# Side-chain replacements in an antibody Fv against SdhE

The target was the bacterial FAD assembly factor SdhE.

Target sequence: MNDLETDARRTLWRSRRGLLELDLLLPPFTRARYQLLDAAERAAYRALLEREDTEIWSWLQHRTTPDAPELLSIVEAILRFNTCAAQHAELN

Starting Fv, with VH and VL each numbered sequentially: VH: EVQLVESGGGLVQPGGSLRLSCAASGFTFSSSIAHWVRQAPGKGLEWVASILISLNLPSYADSVKGRFTISADTSKNTAYLQMNSLRAEDTAVYYCARNPDRYSPNKKSGHGFAYWGQGTLVTVSS VL: DIQMTQSPSSLSASVGDRVTITCRASQSILSEPAWYQQKPGKAPKLLIYSTSSLQSGVPSRFSGSRSGTDFTLTISSLQPEDFATYYCQQEFFPLPWTFGQGTKVEIK

Predicted complex (target, then binder):
Amino acid sequence: MNDLETDARRTLWRSRRGLLELDLLLPPFTRARYQLLDAAERAAYRALLEREDTEIWSWLQHRTTPDAPELLSIVEAILRFNTCAAQHAELN
Amino acid sequence: EVQLVESGGGLVQPGGSLRLSCAASGFTFSSSIAHWVRQAPGKGLEWVASILISLNLPSYADSVKGRFTISADTSKNTAYLQMNSLRAEDTAVYYCARNPDRYSPNKKSGHGFAYWGQGTLVTVSS
Amino acid sequence: DIQMTQSPSSLSASVGDRVTITCRASQSILSEPAWYQQKPGKAPKLLIYSTSSLQSGVPSRFSGSRSGTDFTLTISSLQPEDFATYYCQQEFFPLPWTFGQGTKVEIK
């Protein structure tokens, strides 16, 4: 059993959200990018996933800004990924 | 009562253009994503395009990428499909569809297309 | 790309029969497909979302289930109004919202 693989599968499951917009944006990012992140970036993403859906969504809409630069960096990575993916044919 | 009404279909020659509209009424602001789905005569359903409206993020089927553009005007509660460089294989009934707005403590939203319009026929023929 | 392989492509059944339609996703352990019913000349109607949740107004004889990457729509006792074409669909943005090719349920 690979610890990173176990962490990635758990994180993918935790990226499923009750808010439709988040459930559309977070799991594709997790599947495609999580294991390519460094340890600090992975910890920041896991911390983001502990926040409430309305807070995460307000960040993704640029209505509010995370108070930590590592959280802001991950928010921008999620948006960049989904913008690029919408313009390209293959994600998996 | 939610209603979706498509308009803009018709007969067009290959290489031509059409713009489809999908007006929503009776609305729940809960739906943040609009879809276009087409069905060629005697064939199955084919997803064409979607737009996550609040982030202006479109996505397209490979068969239409570069030729079709999905957009939305939230002030008019209307989604659009601009279809350029039309081909005979684009002949179909075009449906617009929307998801319901859902909040779920189980961390799983339904993504089903709960609302559909009546469809508008696009015929591409010389 | 995620592909949805639906089987059978058609079936014949009698009123009262139990009918099972299968949809297989090519990828994704988290796939949560929807099921639609379509009658000729009409728009599709959502039956089931999130694998097993019944849409409002859908009769309880319809059910959805999962085993691994296989997803199943079951009609426990077929009624005359259930003769239609049924589609499954994969529901993840920004991936393609791919439909299965359909299963036509006909009167035997």

All structures and binding effects described here came from computational prediction, not from experiment.

1. Replacing VH Lys107 with Asp in CDR-H3 was predicted to be harmful. The lysine had packed against target Arg17, shared a backbone hydrogen bond with it, and sat near the like charges of target Arg14 and Arg17. An acid might seem a better partner for arginines, but the mutant could not be placed reliably, leaving the cause unclear. The starting design remained the template.

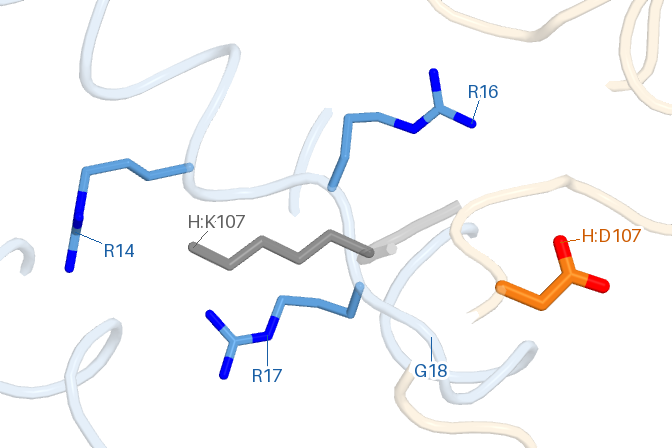
VH Lys107 to Asp, overlaid on the template's pose near target Arg14, Arg16 and Arg17, with the old side chain gray, the new one orange and target residues blue. Only one of the repeated predictions is pictured each time, with dashes for its possible hydrogen bonds; the discussion ignores those that don't recur across predictions.

2. VL Pro94 to Val, in CDR-L3, was predicted to be very harmful. Proline had rested against target Pro28, Ala85 and Leu91, whereas the valine mutant had no dependable binding position. Both residues are nonpolar, so the ring's shape or its restraint on the backbone may have mattered. Proline stayed.

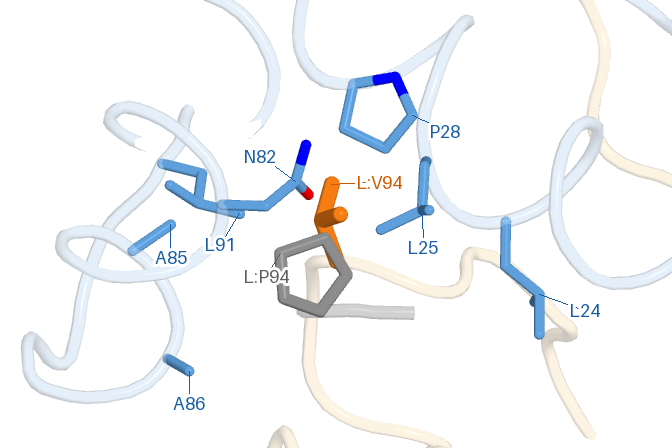
VL Pro94 to Val, overlaid on the template's pose near target Pro28, Ala85 and Leu91.

3. Changing VH Ser32 to Gly in CDR-H1 was predicted to be helpful. Serine had touched and hydrogen-bonded to target Glu21, and glycine made a bond through its backbone. VH Lys107 also no longer lay close to target Arg14 and Arg17. Losing the side chain may have let the Fv settle with less charge repulsion. This mutant became the template.

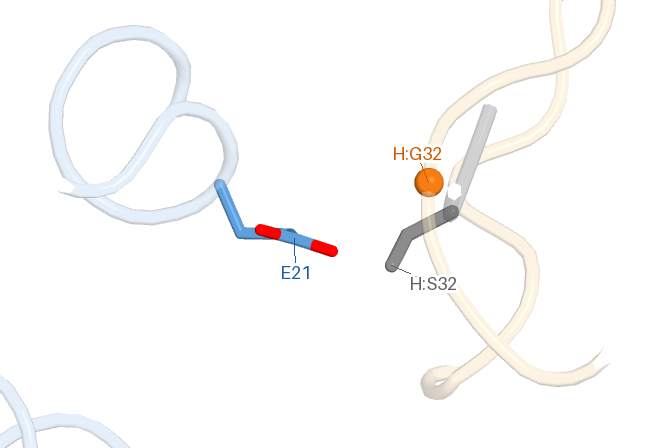
VH Ser32 to Gly beside target Glu21.

4. For VL Phe93 to Leu, the prediction was a harmless change with no gain. In the template, this CDR-L3 phenylalanine lay against target Pro27 and Pro28, while leucine reached only Pro28. A smaller hydrophobic group apparently sufficed, but it was not adopted.

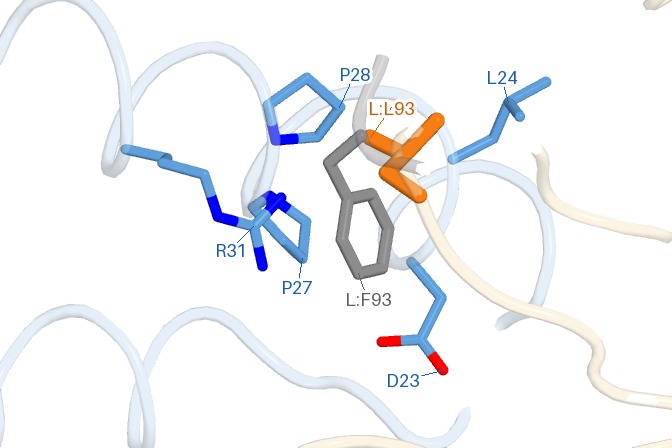
VL Phe93 to Leu near target Pro27 and Pro28.

5. VH Leu55 to Asn, in CDR-H2, came out as harmful in the prediction. Both side chains contacted target Trp57, but the mutant lost the contact between VL Trp97 and target Leu24. A polar amide was probably a poorer partner for the indole ring, and leucine was retained.

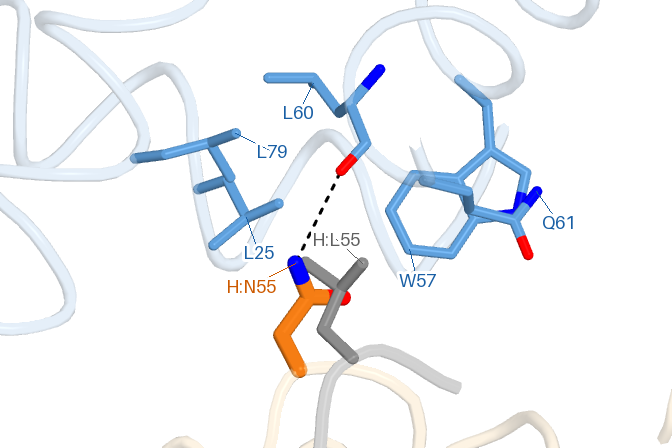
VH Leu55 to Asn near target Leu25, Trp57 and Gln61.

6. Replacing the neighboring VH Ser54 with Phe was predicted to be harmful. Serine had sat against target Trp57. Phenylalanine leaned on target Gln61 instead, and VL Leu30 lost touch with target Leu12. The large ring may have shifted the Fv, and the template was unchanged.

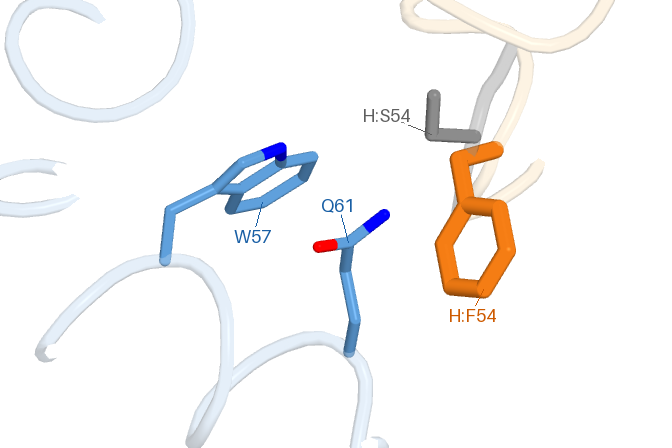
VH Ser54 to Phe beside target Trp57 and Gln61.

7. At the same position, VH Ser54 to Gly was predicted to be helpful. Glycine only grazed target Trp57 and Gln61, but VH Leu55 gained packing against target Leu79, and VH Leu57 against target Ala86. Together with the phenylalanine result, this suggested that less bulk here let the flanking leucines seat better. The mutant became the template.

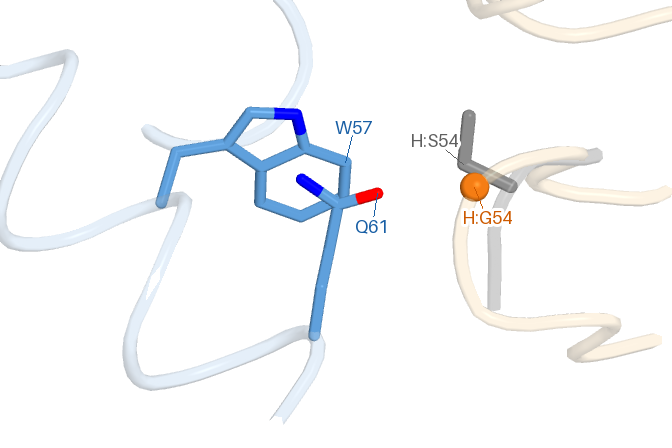
VH Ser54 to Gly beside target Trp57 and Gln61.

8. Two replacements, VH Ile33 to Val and VL Pro96 to Lys, were together predicted to be very helpful. In CDR-H1, isoleucine had pressed on target Leu24, whereas the shorter valine only brushed target Leu20 and Leu24. In CDR-L3, proline had made no lasting contact, whereas lysine hydrogen-bonded to the backbone of target Ala86. VL Phe93 and Pro94 picked up target Ala85 and Phe81, respectively, while VL Phe93 and Trp97 stopped packing on target Leu24. CDR-L3 seemed to have settled toward the target's C-terminal helix, though neither replacement could be credited alone. Both entered the template.

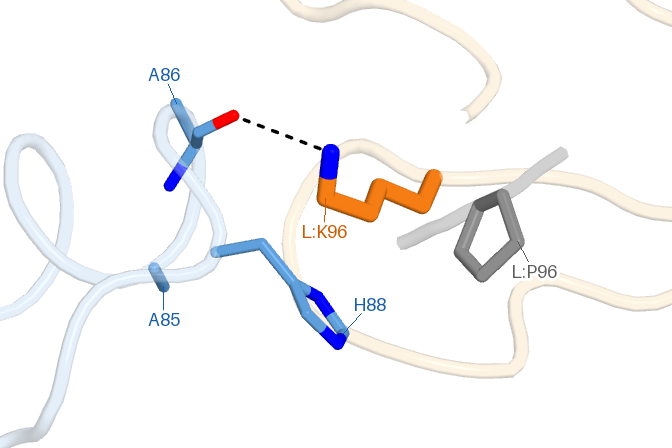
VL Pro96 to Lys near target Ala85, Ala86 and His88.

9. The prediction for VL Trp97 to Tyr was harmful. Either CDR-L3 ring made only glancing contact with target Leu24, so the contacts did not explain the result. Tryptophan, which may have supported the loop or the VH–VL pairing, was kept.

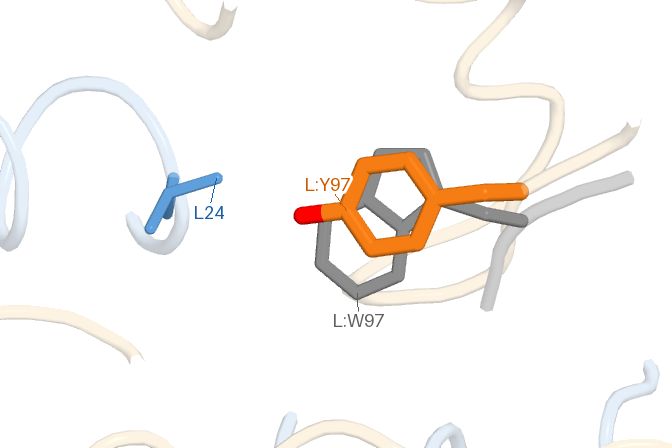
VL Trp97 to Tyr near target Leu24.

10. Combining VH Lys108 to Pro with VL Lys96 to Met was predicted to be harmless. In CDR-H3, proline lay against target Arg16 as lysine had. Methionine gave up the hydrogen bond to target Ala86 and only skimmed that residue and Ala85. VL Leu95 gained contact with target Leu24, while VH Ser109 lost contact with target Asp23. The Lys96 bond may therefore have been dispensable, although opposing effects could have cancelled. Neither replacement was carried forward.

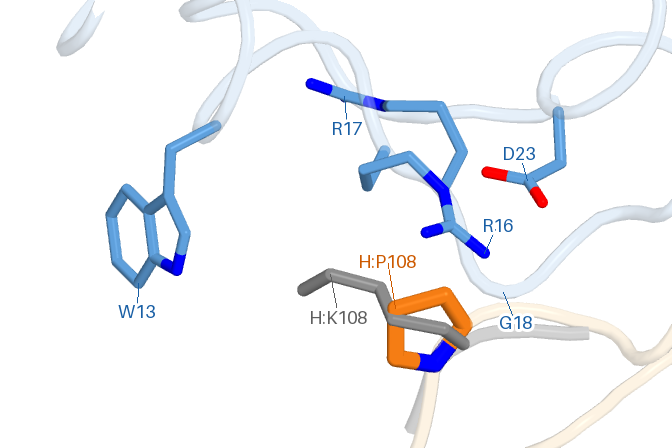
VH Lys108 to Pro near target Trp13, Arg16 and Arg17.

11. VH Ser109 to Thr, in CDR-H3, was predicted to be harmless. Threonine preserved the packing against target Asp23 but lacked serine's backbone hydrogen bond with target Arg17. Either small hydroxyl side chain seemed acceptable, and the template kept serine.

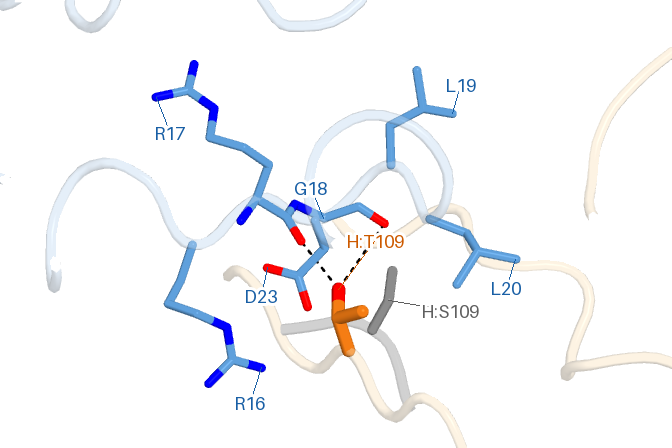
VH Ser109 to Thr near target Arg17 and Asp23.

12. Exchanging VH Leu52 for Arg was predicted to be very harmful. This CDR-H2 leucine had nestled against target Glu21, Leu25 and Trp57, and with arginine no trustworthy complex emerged. Despite the nearby glutamate, a long charged side chain probably fitted badly on this largely hydrophobic patch. Leucine stayed.

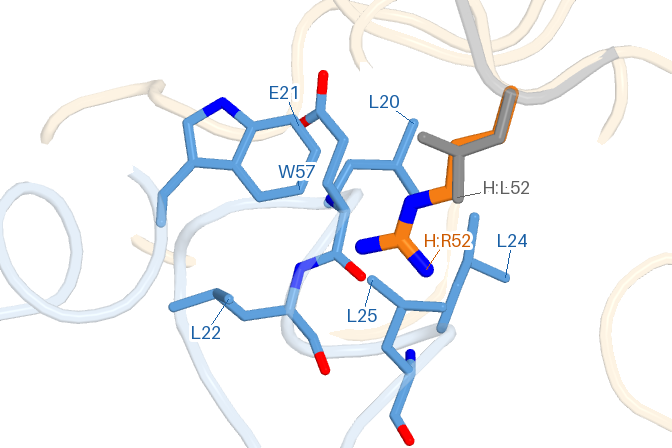
VH Leu52 to Arg, overlaid on the template's pose near target Glu21, Leu25 and Trp57.

13. In CDR-L1, VL Leu30 to Tyr registered as harmless in the prediction. Leucine had touched target Arg31 and bonded to it through the backbone. Tyrosine lost that hydrogen bond but packed on both target Pro28 and Arg31. The trade appeared even, so the template stood.

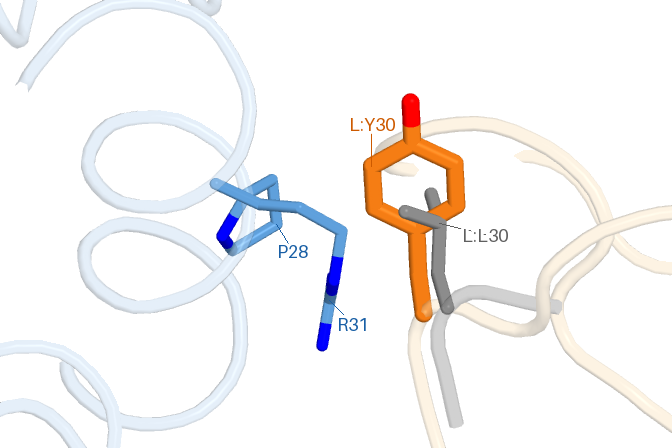
VL Leu30 to Tyr beside target Pro28 and Arg31.

14. VH Ser31 to Leu, in CDR-H1, was predicted to be harmless. Both residues scarcely reached target Glu21, suggesting a peripheral position where extra hydrophobic surface had little to cover. The replacement was not kept.

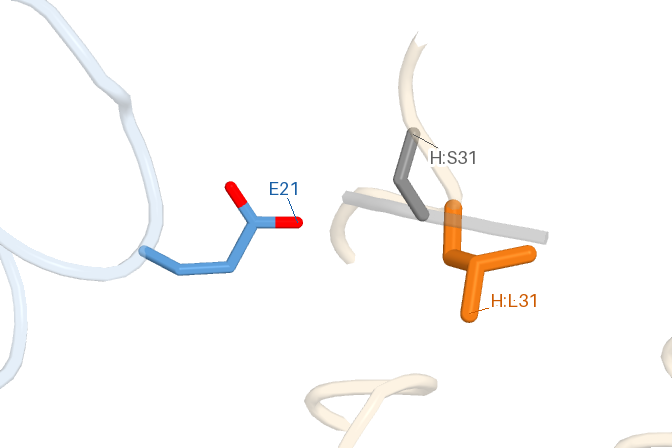
VH Ser31 to Leu near target Glu21.

15. Replacing VH Ser59 with Ile in CDR-H2 was predicted to be harmful. Both contacted target Ala86, and VL Leu95 newly reached target Leu24. However, VH Leu52 lost its packing on target Trp57, VH Leu57 on target Thr83, and VL Pro94 on target Phe81. The bulkier, branched side chain may have pried its neighbors away. Serine was retained.

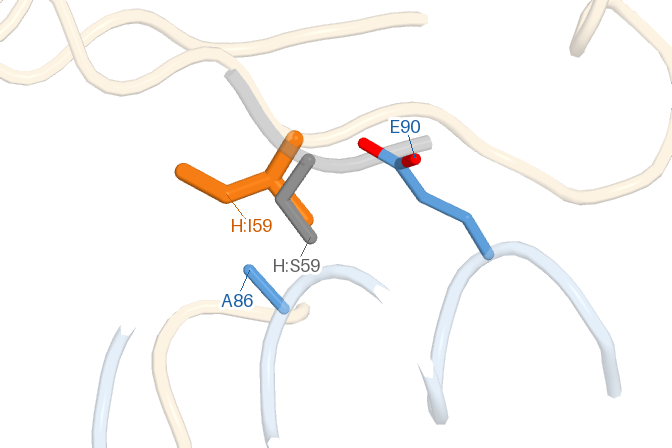
VH Ser59 to Ile near target Ala86 and Glu90.

16. VH Leu55 to Asp was predicted to be very harmful. By now this leucine packed against target Leu25, Trp57, Gln61 and Leu79, and the aspartate mutant yielded no reliable pose. As with asparagine, the likely problem was a polar group in hydrophobic surroundings, here made worse by a charge. The template was unchanged.

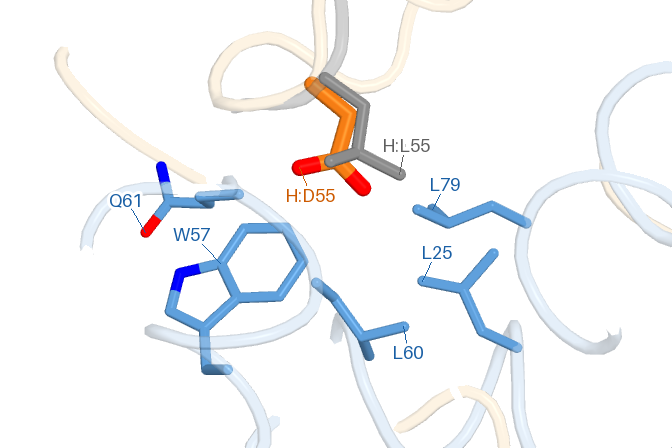
VH Leu55 to Asp, overlaid on the template's pose near target Leu25, Trp57, Gln61 and Leu79.

17. Pairing VH Leu55 to Lys with VH Leu57 to Phe was predicted to be very harmful. In the template, VH Leu55 occupied the patch just described, and VH Leu57 lay along target Asn82, Thr83 and Ala86. The mutant's position on the target was uncertain. Lysine may have suffered like the other polar residues at position 55, but phenylalanine's share could not be separated. Both leucines stayed.

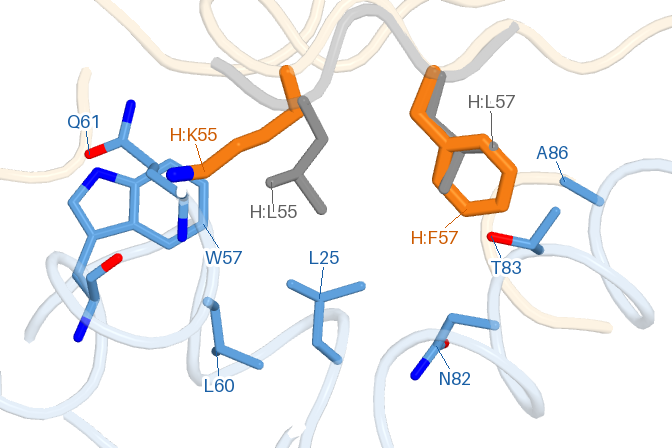
VH Leu55 to Lys and VH Leu57 to Phe, overlaid on the template's pose near target Leu25, Trp57, Asn82, Thr83 and Ala86.

The best design was mutant 8, carrying VH Ser32 to Gly, Ile33 to Val and Ser54 to Gly, plus VL Pro96 to Lys. It was predicted to bind far better than the starting Fv, with a confidently modelled interface.

Final sequence: VH: EVQLVESGGGLVQPGGSLRLSCAASGFTFSSGVAHWVRQAPGKGLEWVASILIGLNLPSYADSVKGRFTISADTSKNTAYLQMNSLRAEDTAVYYCARNPDRYSPNKKSGHGFAYWGQGTLVTVSS VL: DIQMTQSPSSLSASVGDRVTITCRASQSILSEPAWYQQKPGKAPKLLIYSTSSLQSGVPSRFSGSRSGTDFTLTISSLQPEDFATYYCQQEFFPLKWTFGQGTKVEIK

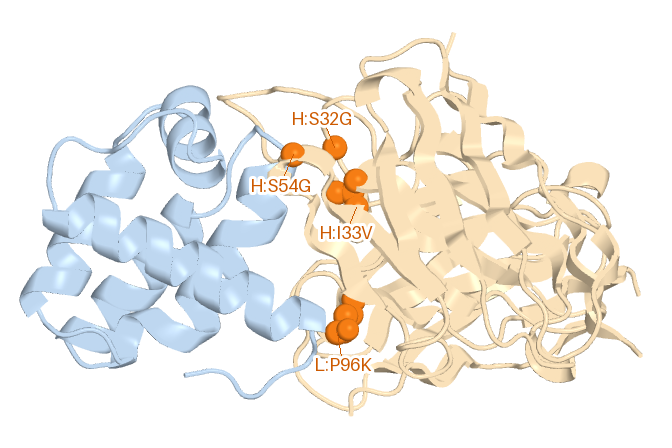
The final complex, with SdhE pale blue, the Fv pale orange and the side chains that differ from the start as orange spheres.

Overall, the predictions favored a hydrophobic CDR-H2, with VH Leu52 and Leu55 covering the patch around target Leu25 and Trp57, and VH Leu57 against target Asn82, Thr83 and Ala86. They favored small residues nearby: serine at VH 59, and glycine at VH 32 and 54, whose backbones bonded to target Glu21 and Gln61 in the final model. In CDR-L3 they favored VL Pro94 against target Pro28, Phe81 and Ala85, along with VL Trp97. VH Val33 and VL Lys96 were supported only as a pair. CDR-H3 completed the interface, with VH Asn99 on target Leu20, VH Tyr103 on target Leu19 and Asp53, and VH His111 hydrogen-bonded to target Asp23, though these positions were never varied.

The predictions argued against polar or charged residues at VH 55, arginine at VH 52, bulk at VH 54 or 59, aspartate at VH 107, and even conservative replacement of VL Pro94 or Trp97. The single replacements tried at VH 31 and 109 and VL 30 and 93 were tolerated without predicted gain.